Substitutions in an antibody Fv directed at 5-carboxymethyl-2-hydroxymuconate Delta-isomerase

The starting design is an antibody Fv that lies across two helical stretches of its target, a 5-carboxymethyl-2-hydroxymuconate Delta-isomerase from Burkholderiaceae. All structures and binding effects described here are computed, not measured.

Target sequence: MPHLIFEATPVIRRVIDFPQLAKAIHQGLASAGHALLGDLKSRLYDADAFLAGDDPSGQFIVVRLFLTKPRPPLIQRAMGQLIHDAIHEAIAHAGLDGWWQCCVLVIDASGAPYIKTVSQNDGVAREAVA

Starting design: VH: QVQLQESGPGLVKPSQTLSLTCSFSGFSLSTSGVVVGWIRQPSGKGLEWLAHIYSGDYSTYNPSLKSRLTISKDTSKNQVSLKITSVTAADTAVYFCARRKHSILASDSWGQGTLVTVSS VL: DIQMTQSTSSLSASVGDRVTITCRASQSIRDYLNWYQQKPGKAVKLLIYWGKKLHSGVPSRFSGSGSGTDYTLTISSLQQEDFATYFCQQETFFYSTFGQGTKLEIK

Numbering is sequential along each chain, and antibody residues are labelled heavy or light. Light F93 and F94 span the two helices, covering a nonpolar patch around target A24 and A86. Beside it, heavy Y58, R100 and H102 engage the acidic pair of target D85 and E89. Light Y32 and W50 rest against target H93, while heavy Y61 and K66 form hydrogen bonds around target S31.

Step 1. Light R30S shortens a CDR-L1 arginine that lies against target D17 and Q20 and forms a salt bridge with the aspartate. The modelled interface improves, and this variant becomes the best design so far. Serine gives up the salt bridge and hydrogen bonds to target Q20. A short polar group may suit this spot because it has less flexibility to lose than arginine.

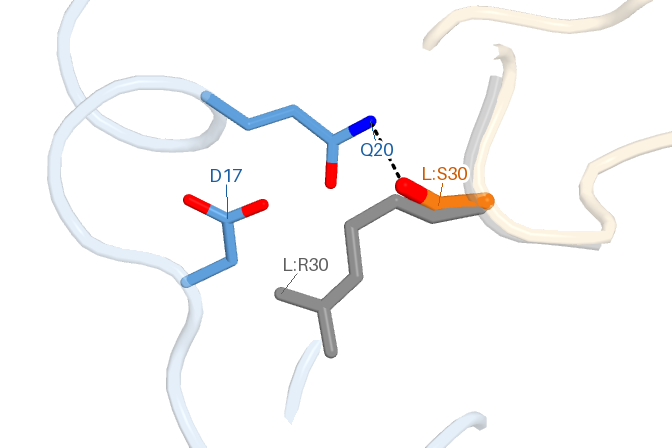
Light R30S beside target D17 and Q20, with the old side chain gray, the new one orange and target residues blue. Throughout, dashed lines are the polar contacts of just the one model drawn; the text follows the consensus of the predictions, so the two can differ.

Step 2. Heavy G56S adds a side chain in CDR-H2, where glycine only grazes target A78 and Q81. The modelled interface deteriorates sharply, so glycine stays. The variant cannot be placed reliably on the target. Such faint contacts explain little, though the loop may need a backbone shape that glycine adopts most easily.

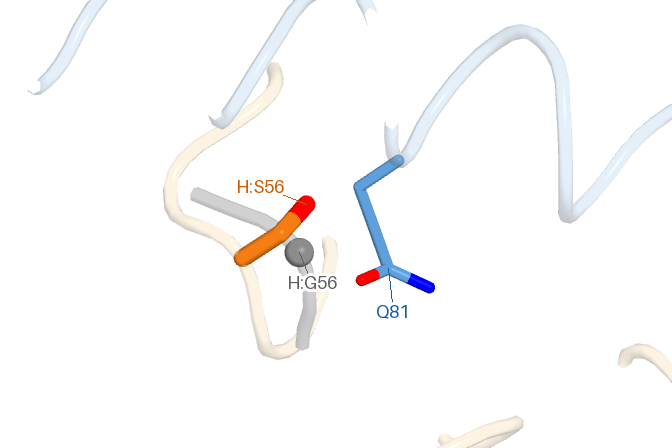
Heavy G56S, overlaid on the earlier pose, near target Q81.

Step 3. In CDR-L2, light W50M replaces a tryptophan resting on target A92 and H93. A large deterioration of the modelled interface follows, and the substitution is dropped. No dependable pose emerges. Methionine is also nonpolar, but its flexible chain probably cannot replace a broad, flat ring against the histidine.

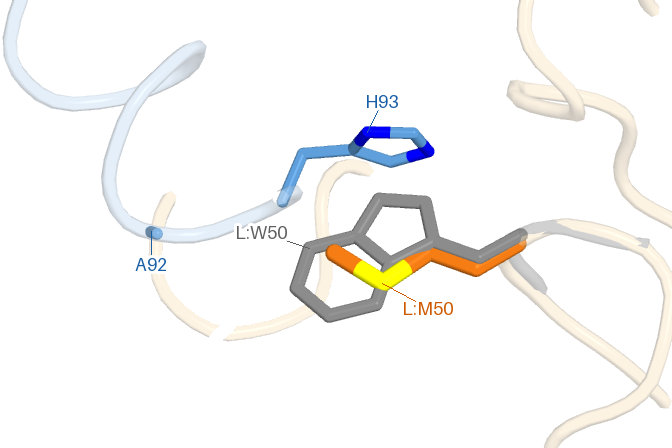
Light W50M, overlaid on the earlier pose, with target A92 and H93.

Step 4. Heavy T60Y and light Y95L come together. The CDR-H2 threonine touches target S31, while the CDR-L3 tyrosine lies against target Q27 and S31 and hydrogen bonds to the glutamine's backbone. The modelled interface deteriorates severely, and neither is kept. The variant's placement is uncertain. Crowding at heavy 60 or loss of the tyrosine's contacts could be responsible, and this step cannot separate them.

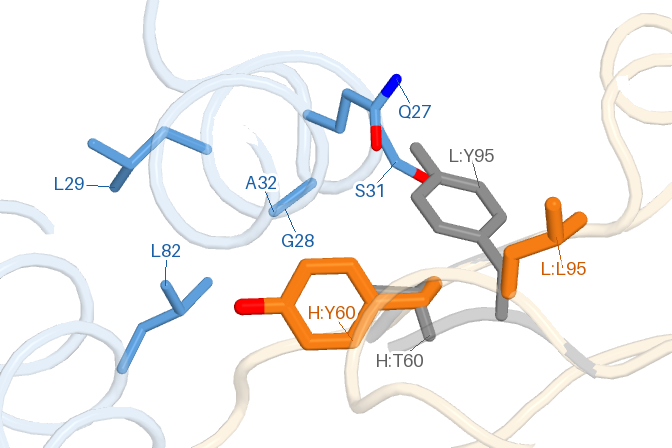
Heavy T60Y and light Y95L, overlaid on the earlier pose, near target Q27, S31, A32 and L82.

Step 5. Light F93R puts a charge in CDR-L3, where phenylalanine contacts target L21, A24, A86, E89 and A90. Compared with the best design so far, the modelled interface deteriorates greatly, so phenylalanine remains. No convincing arrangement is found. Despite the nearby glutamate, this patch is mostly nonpolar, and burying a charge in it is likely costly.

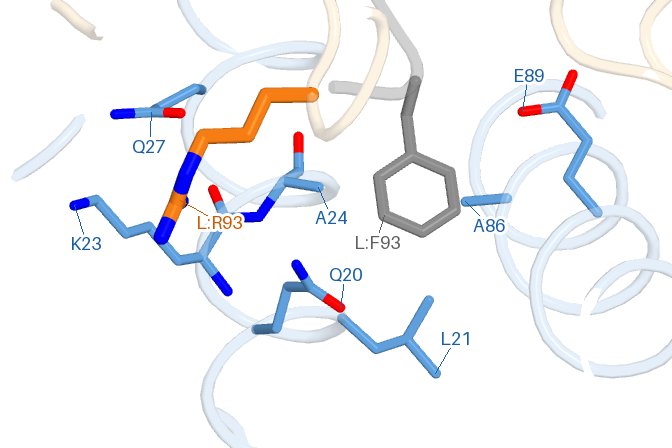
Light F93R, overlaid on the earlier pose, among target L21, A24, A86 and E89.

Step 6. Heavy L105V and light F93L shrink two nonpolar side chains: a CDR-H3 leucine touching target E89, and the phenylalanine between the helices. The modelled interface improves, and both are carried forward. Valine still touches target E89, while the new leucine keeps target A24, A86 and E89 but loses L21 and A90. The reduced contacts do not explain the gain, and neither substitution can take the credit alone.

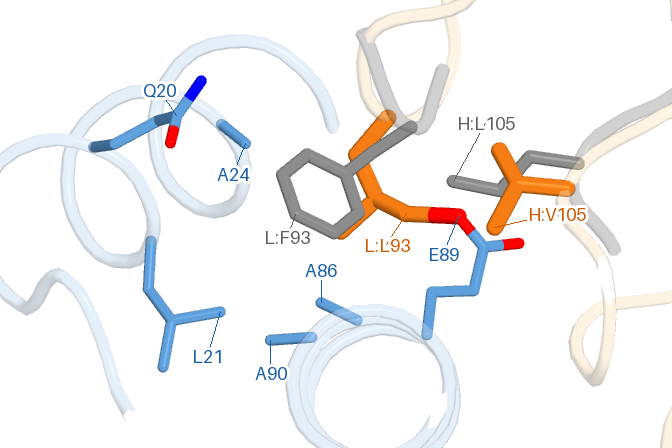
Light F93L and heavy L105V with target L21, A24, A86, E89 and A90.

Step 7. Heavy T60Y is now paired with heavy H102F. The threonine meets target S31, and the CDR-H3 histidine lies against target D85, H88 and E89, hydrogen bonding to both acids. The pair makes the modelled interface deteriorate steeply and is discarded. There is no trustworthy pose to inspect. Phenylalanine cannot supply the histidine's hydrogen bonds, but heavy T60Y, shared with step 4, is also suspect.

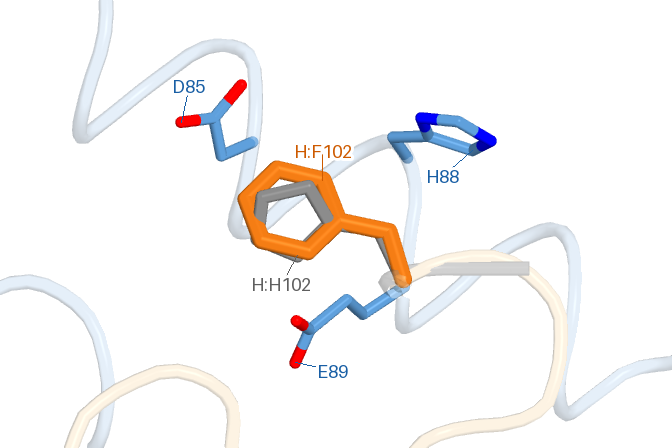
Heavy H102F, overlaid on the earlier pose, facing target D85, H88 and E89.

Step 8. Heavy G33E and heavy Y61K introduce charges at a CDR-H1 glycine with no consistent target contact and a CDR-H2 tyrosine that brushes target S31. The modelled interface deteriorates markedly, so both original residues stay. The variant has no reliable placement, and the sparse contacts offer no explanation. Either substitution might disturb the antibody's own loops.

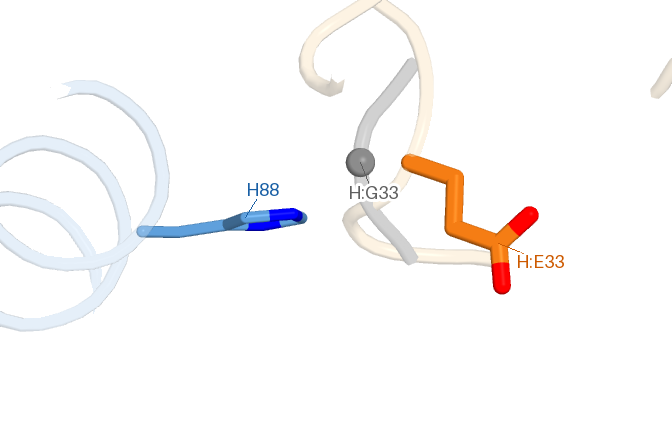
Heavy G33E, overlaid on the earlier pose, near target H88.

Step 9. Heavy V105S places a hydroxyl where valine leans on target E89. This improves the modelled interface, and serine joins the best design so far. It hydrogen bonds to target E89. Elsewhere, heavy K66 gains contact with target S31, and heavy H102 loses its hydrogen bond to target D85. A hydroxyl is probably a better neighbour for the carboxylate than valine's methyl groups.

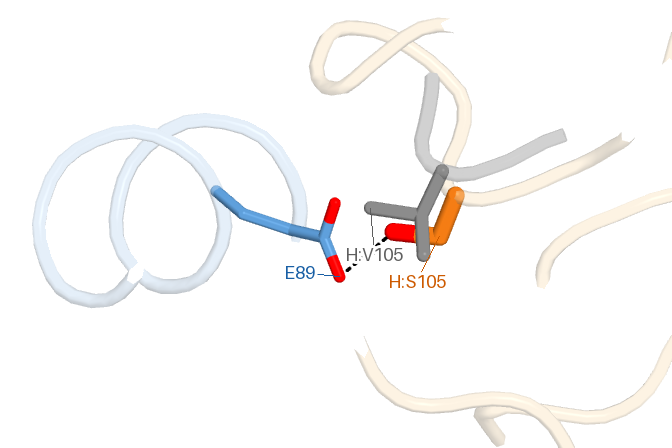
Heavy V105S beside target E89.

Step 10. Light F94Q exchanges a CDR-L3 ring covering target A24, G28, L82 and A86 for a polar amide. The modelled interface deteriorates badly, and the ring is retained. The complex cannot be modelled with confidence. Glycine and alanine likely leave a shallow nonpolar hollow between the helices, which phenylalanine fills and where glutamine would find few partners.

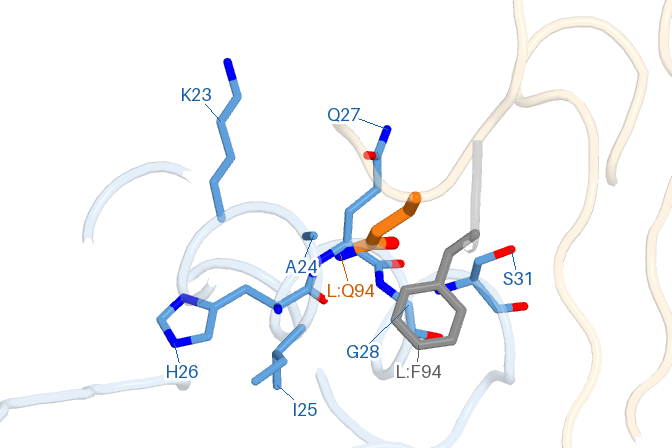
Light F94Q, overlaid on the earlier pose, along target A24, Q27, G28 and S31.

Step 11. Heavy S59G and heavy S105A each remove a hydroxyl. The first serine, in CDR-H2, skims target S31 and A32, and the second hydrogen bonds to target E89. The modelled interface deteriorates, so both serines stay. Glycine remains in marginal contact, alanine touches target E89 without the hydrogen bond, and light Y32 loses contact with target Q20. The missing bond is a plausible cause, although a looser CDR-H2 could contribute.

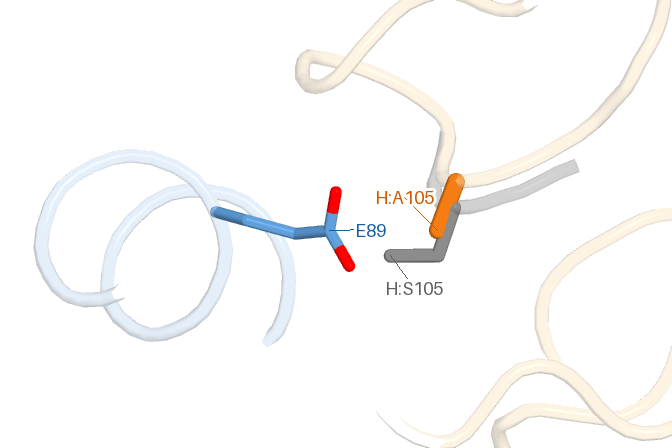
Heavy S105A beside target E89.

Step 12. Heavy S103T adds a methyl group to a CDR-H3 serine that scarcely reaches target A92. The modelled interface is essentially unchanged, and serine is kept. Threonine makes the same glancing contact, suggesting that the extra methyl has little to act on.

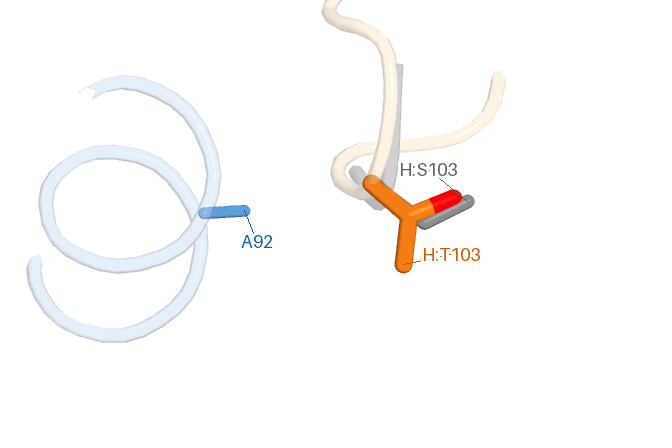
Heavy S103T near target A92.

Step 13. Heavy T60F puts an aromatic ring in place of the threonine against target S31. The modelled interface deteriorates sharply, leaving the best design so far as it is. The ring reaches target G28, S31, A32 and L82, and light F94 picks up target Q27. However, heavy Y61 loses its backbone hydrogen bond to target S31, while heavy K66 loses its packing there and its bond to the backbone of target A30. The ring seems to displace interactions worth more than those it adds.

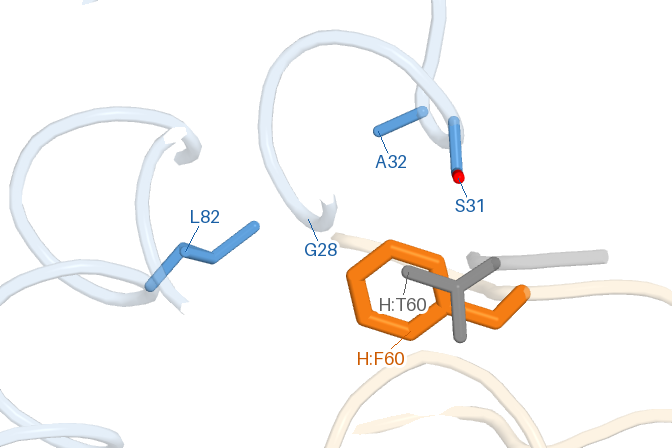
Heavy T60F among target G28, S31, A32 and L82.

Step 14. Light W50K substitutes lysine for the tryptophan on target A92 and H93. The deterioration of the modelled interface is large, and tryptophan stays. No clear pose results. Together with step 3, this suggests that a flexible chain, charged or neutral, is a poor replacement for the ring.

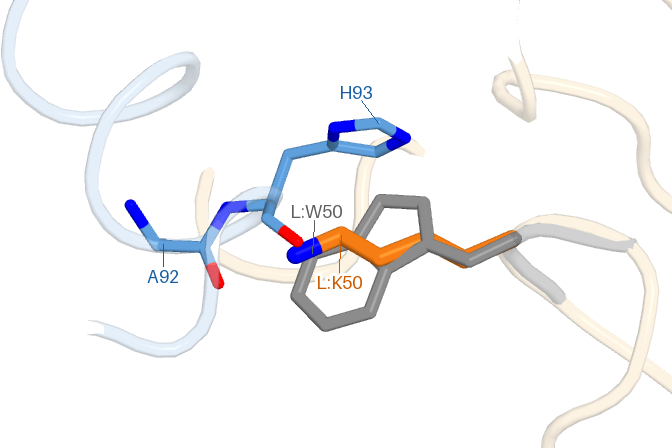
Light W50K, overlaid on the earlier pose, with target A92 and H93.

Step 15. Heavy T60N swaps the threonine touching target S31 for another modestly sized polar residue. The modelled interface deteriorates severely, and asparagine is set aside. Its contacts cannot be read with confidence. Bulk alone therefore seems insufficient to explain this position's sensitivity, and threonine's branched shape or hydroxyl may support the local structure.

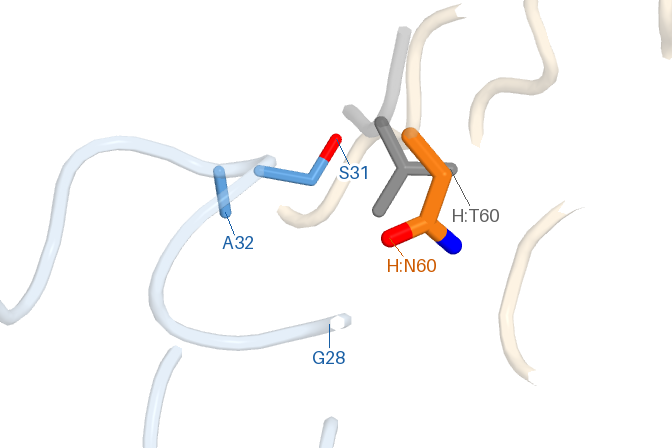
Heavy T60N, overlaid on the earlier pose, near target G28, S31 and A32.

Step 16. Light L93F and light Y95S restore one CDR-L3 ring and remove another. At this point the leucine touches target A86 and E89, and the tyrosine rests on target Q27. The modelled interface improves, and both substitutions are kept. Phenylalanine extends the leucine's contacts to target A24 and A90, while serine makes no lasting contact. Fuller coverage of the nonpolar patch may help, but the two effects are not separated.

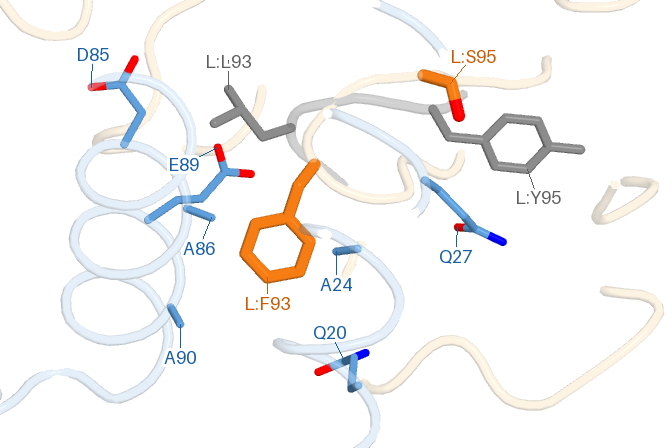
Light L93F and Y95S with target A24, Q27, A86, E89 and A90.

The design from step 16 is the best overall, with a confidently modelled interface that is greatly improved over the start. It carries light R30S, light Y95S and heavy L105S, while light 93 is back to its starting phenylalanine.

Final design: VH: QVQLQESGPGLVKPSQTLSLTCSFSGFSLSTSGVVVGWIRQPSGKGLEWLAHIYSGDYSTYNPSLKSRLTISKDTSKNQVSLKITSVTAADTAVYFCARRKHSISASDSWGQGTLVTVSS VL: DIQMTQSTSSLSASVGDRVTITCRASQSISDYLNWYQQKPGKAVKLLIYWGKKLHSGVPSRFSGSGSGTDYTLTISSLQQEDFATYFCQQETFFSSTFGQGTKLEIK

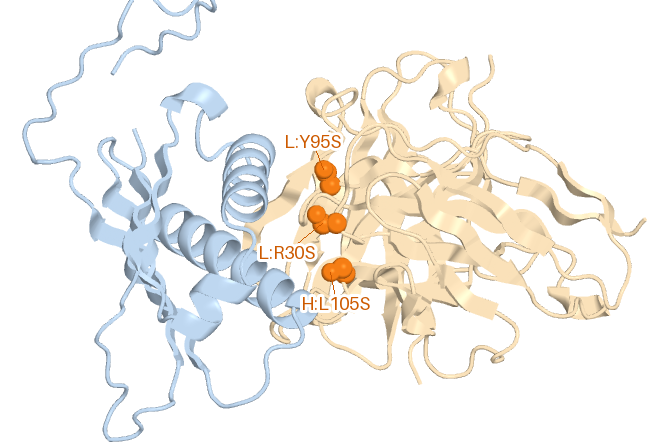
The whole final complex, with the target pale blue, the binder pale orange and side chains that differ from the start as orange spheres.

For this target, the predictions favor nonpolar side chains between the helices, with phenylalanine at light 93 and 94, although leucine appears tolerable at light 93. They favor tryptophan at light 50 against target A92 and H93, flanked by light Y32. Around target D85 and E89, the favored design offers polar partners: hydrogen bonds from heavy Y58, H102 and S105, and a salt bridge from heavy R100. Of these, only heavy 105 is varied alone. Serine is also preferred to arginine at light 30, facing target Q20, and threonine is preferred at heavy 60, where heavy Y61 and K66 bond around target S31.

The predictions argue against charge or polar amides in the nonpolar patch, flexible chains at light 50, rings or asparagine at heavy 60, and even a small serine in place of heavy G56.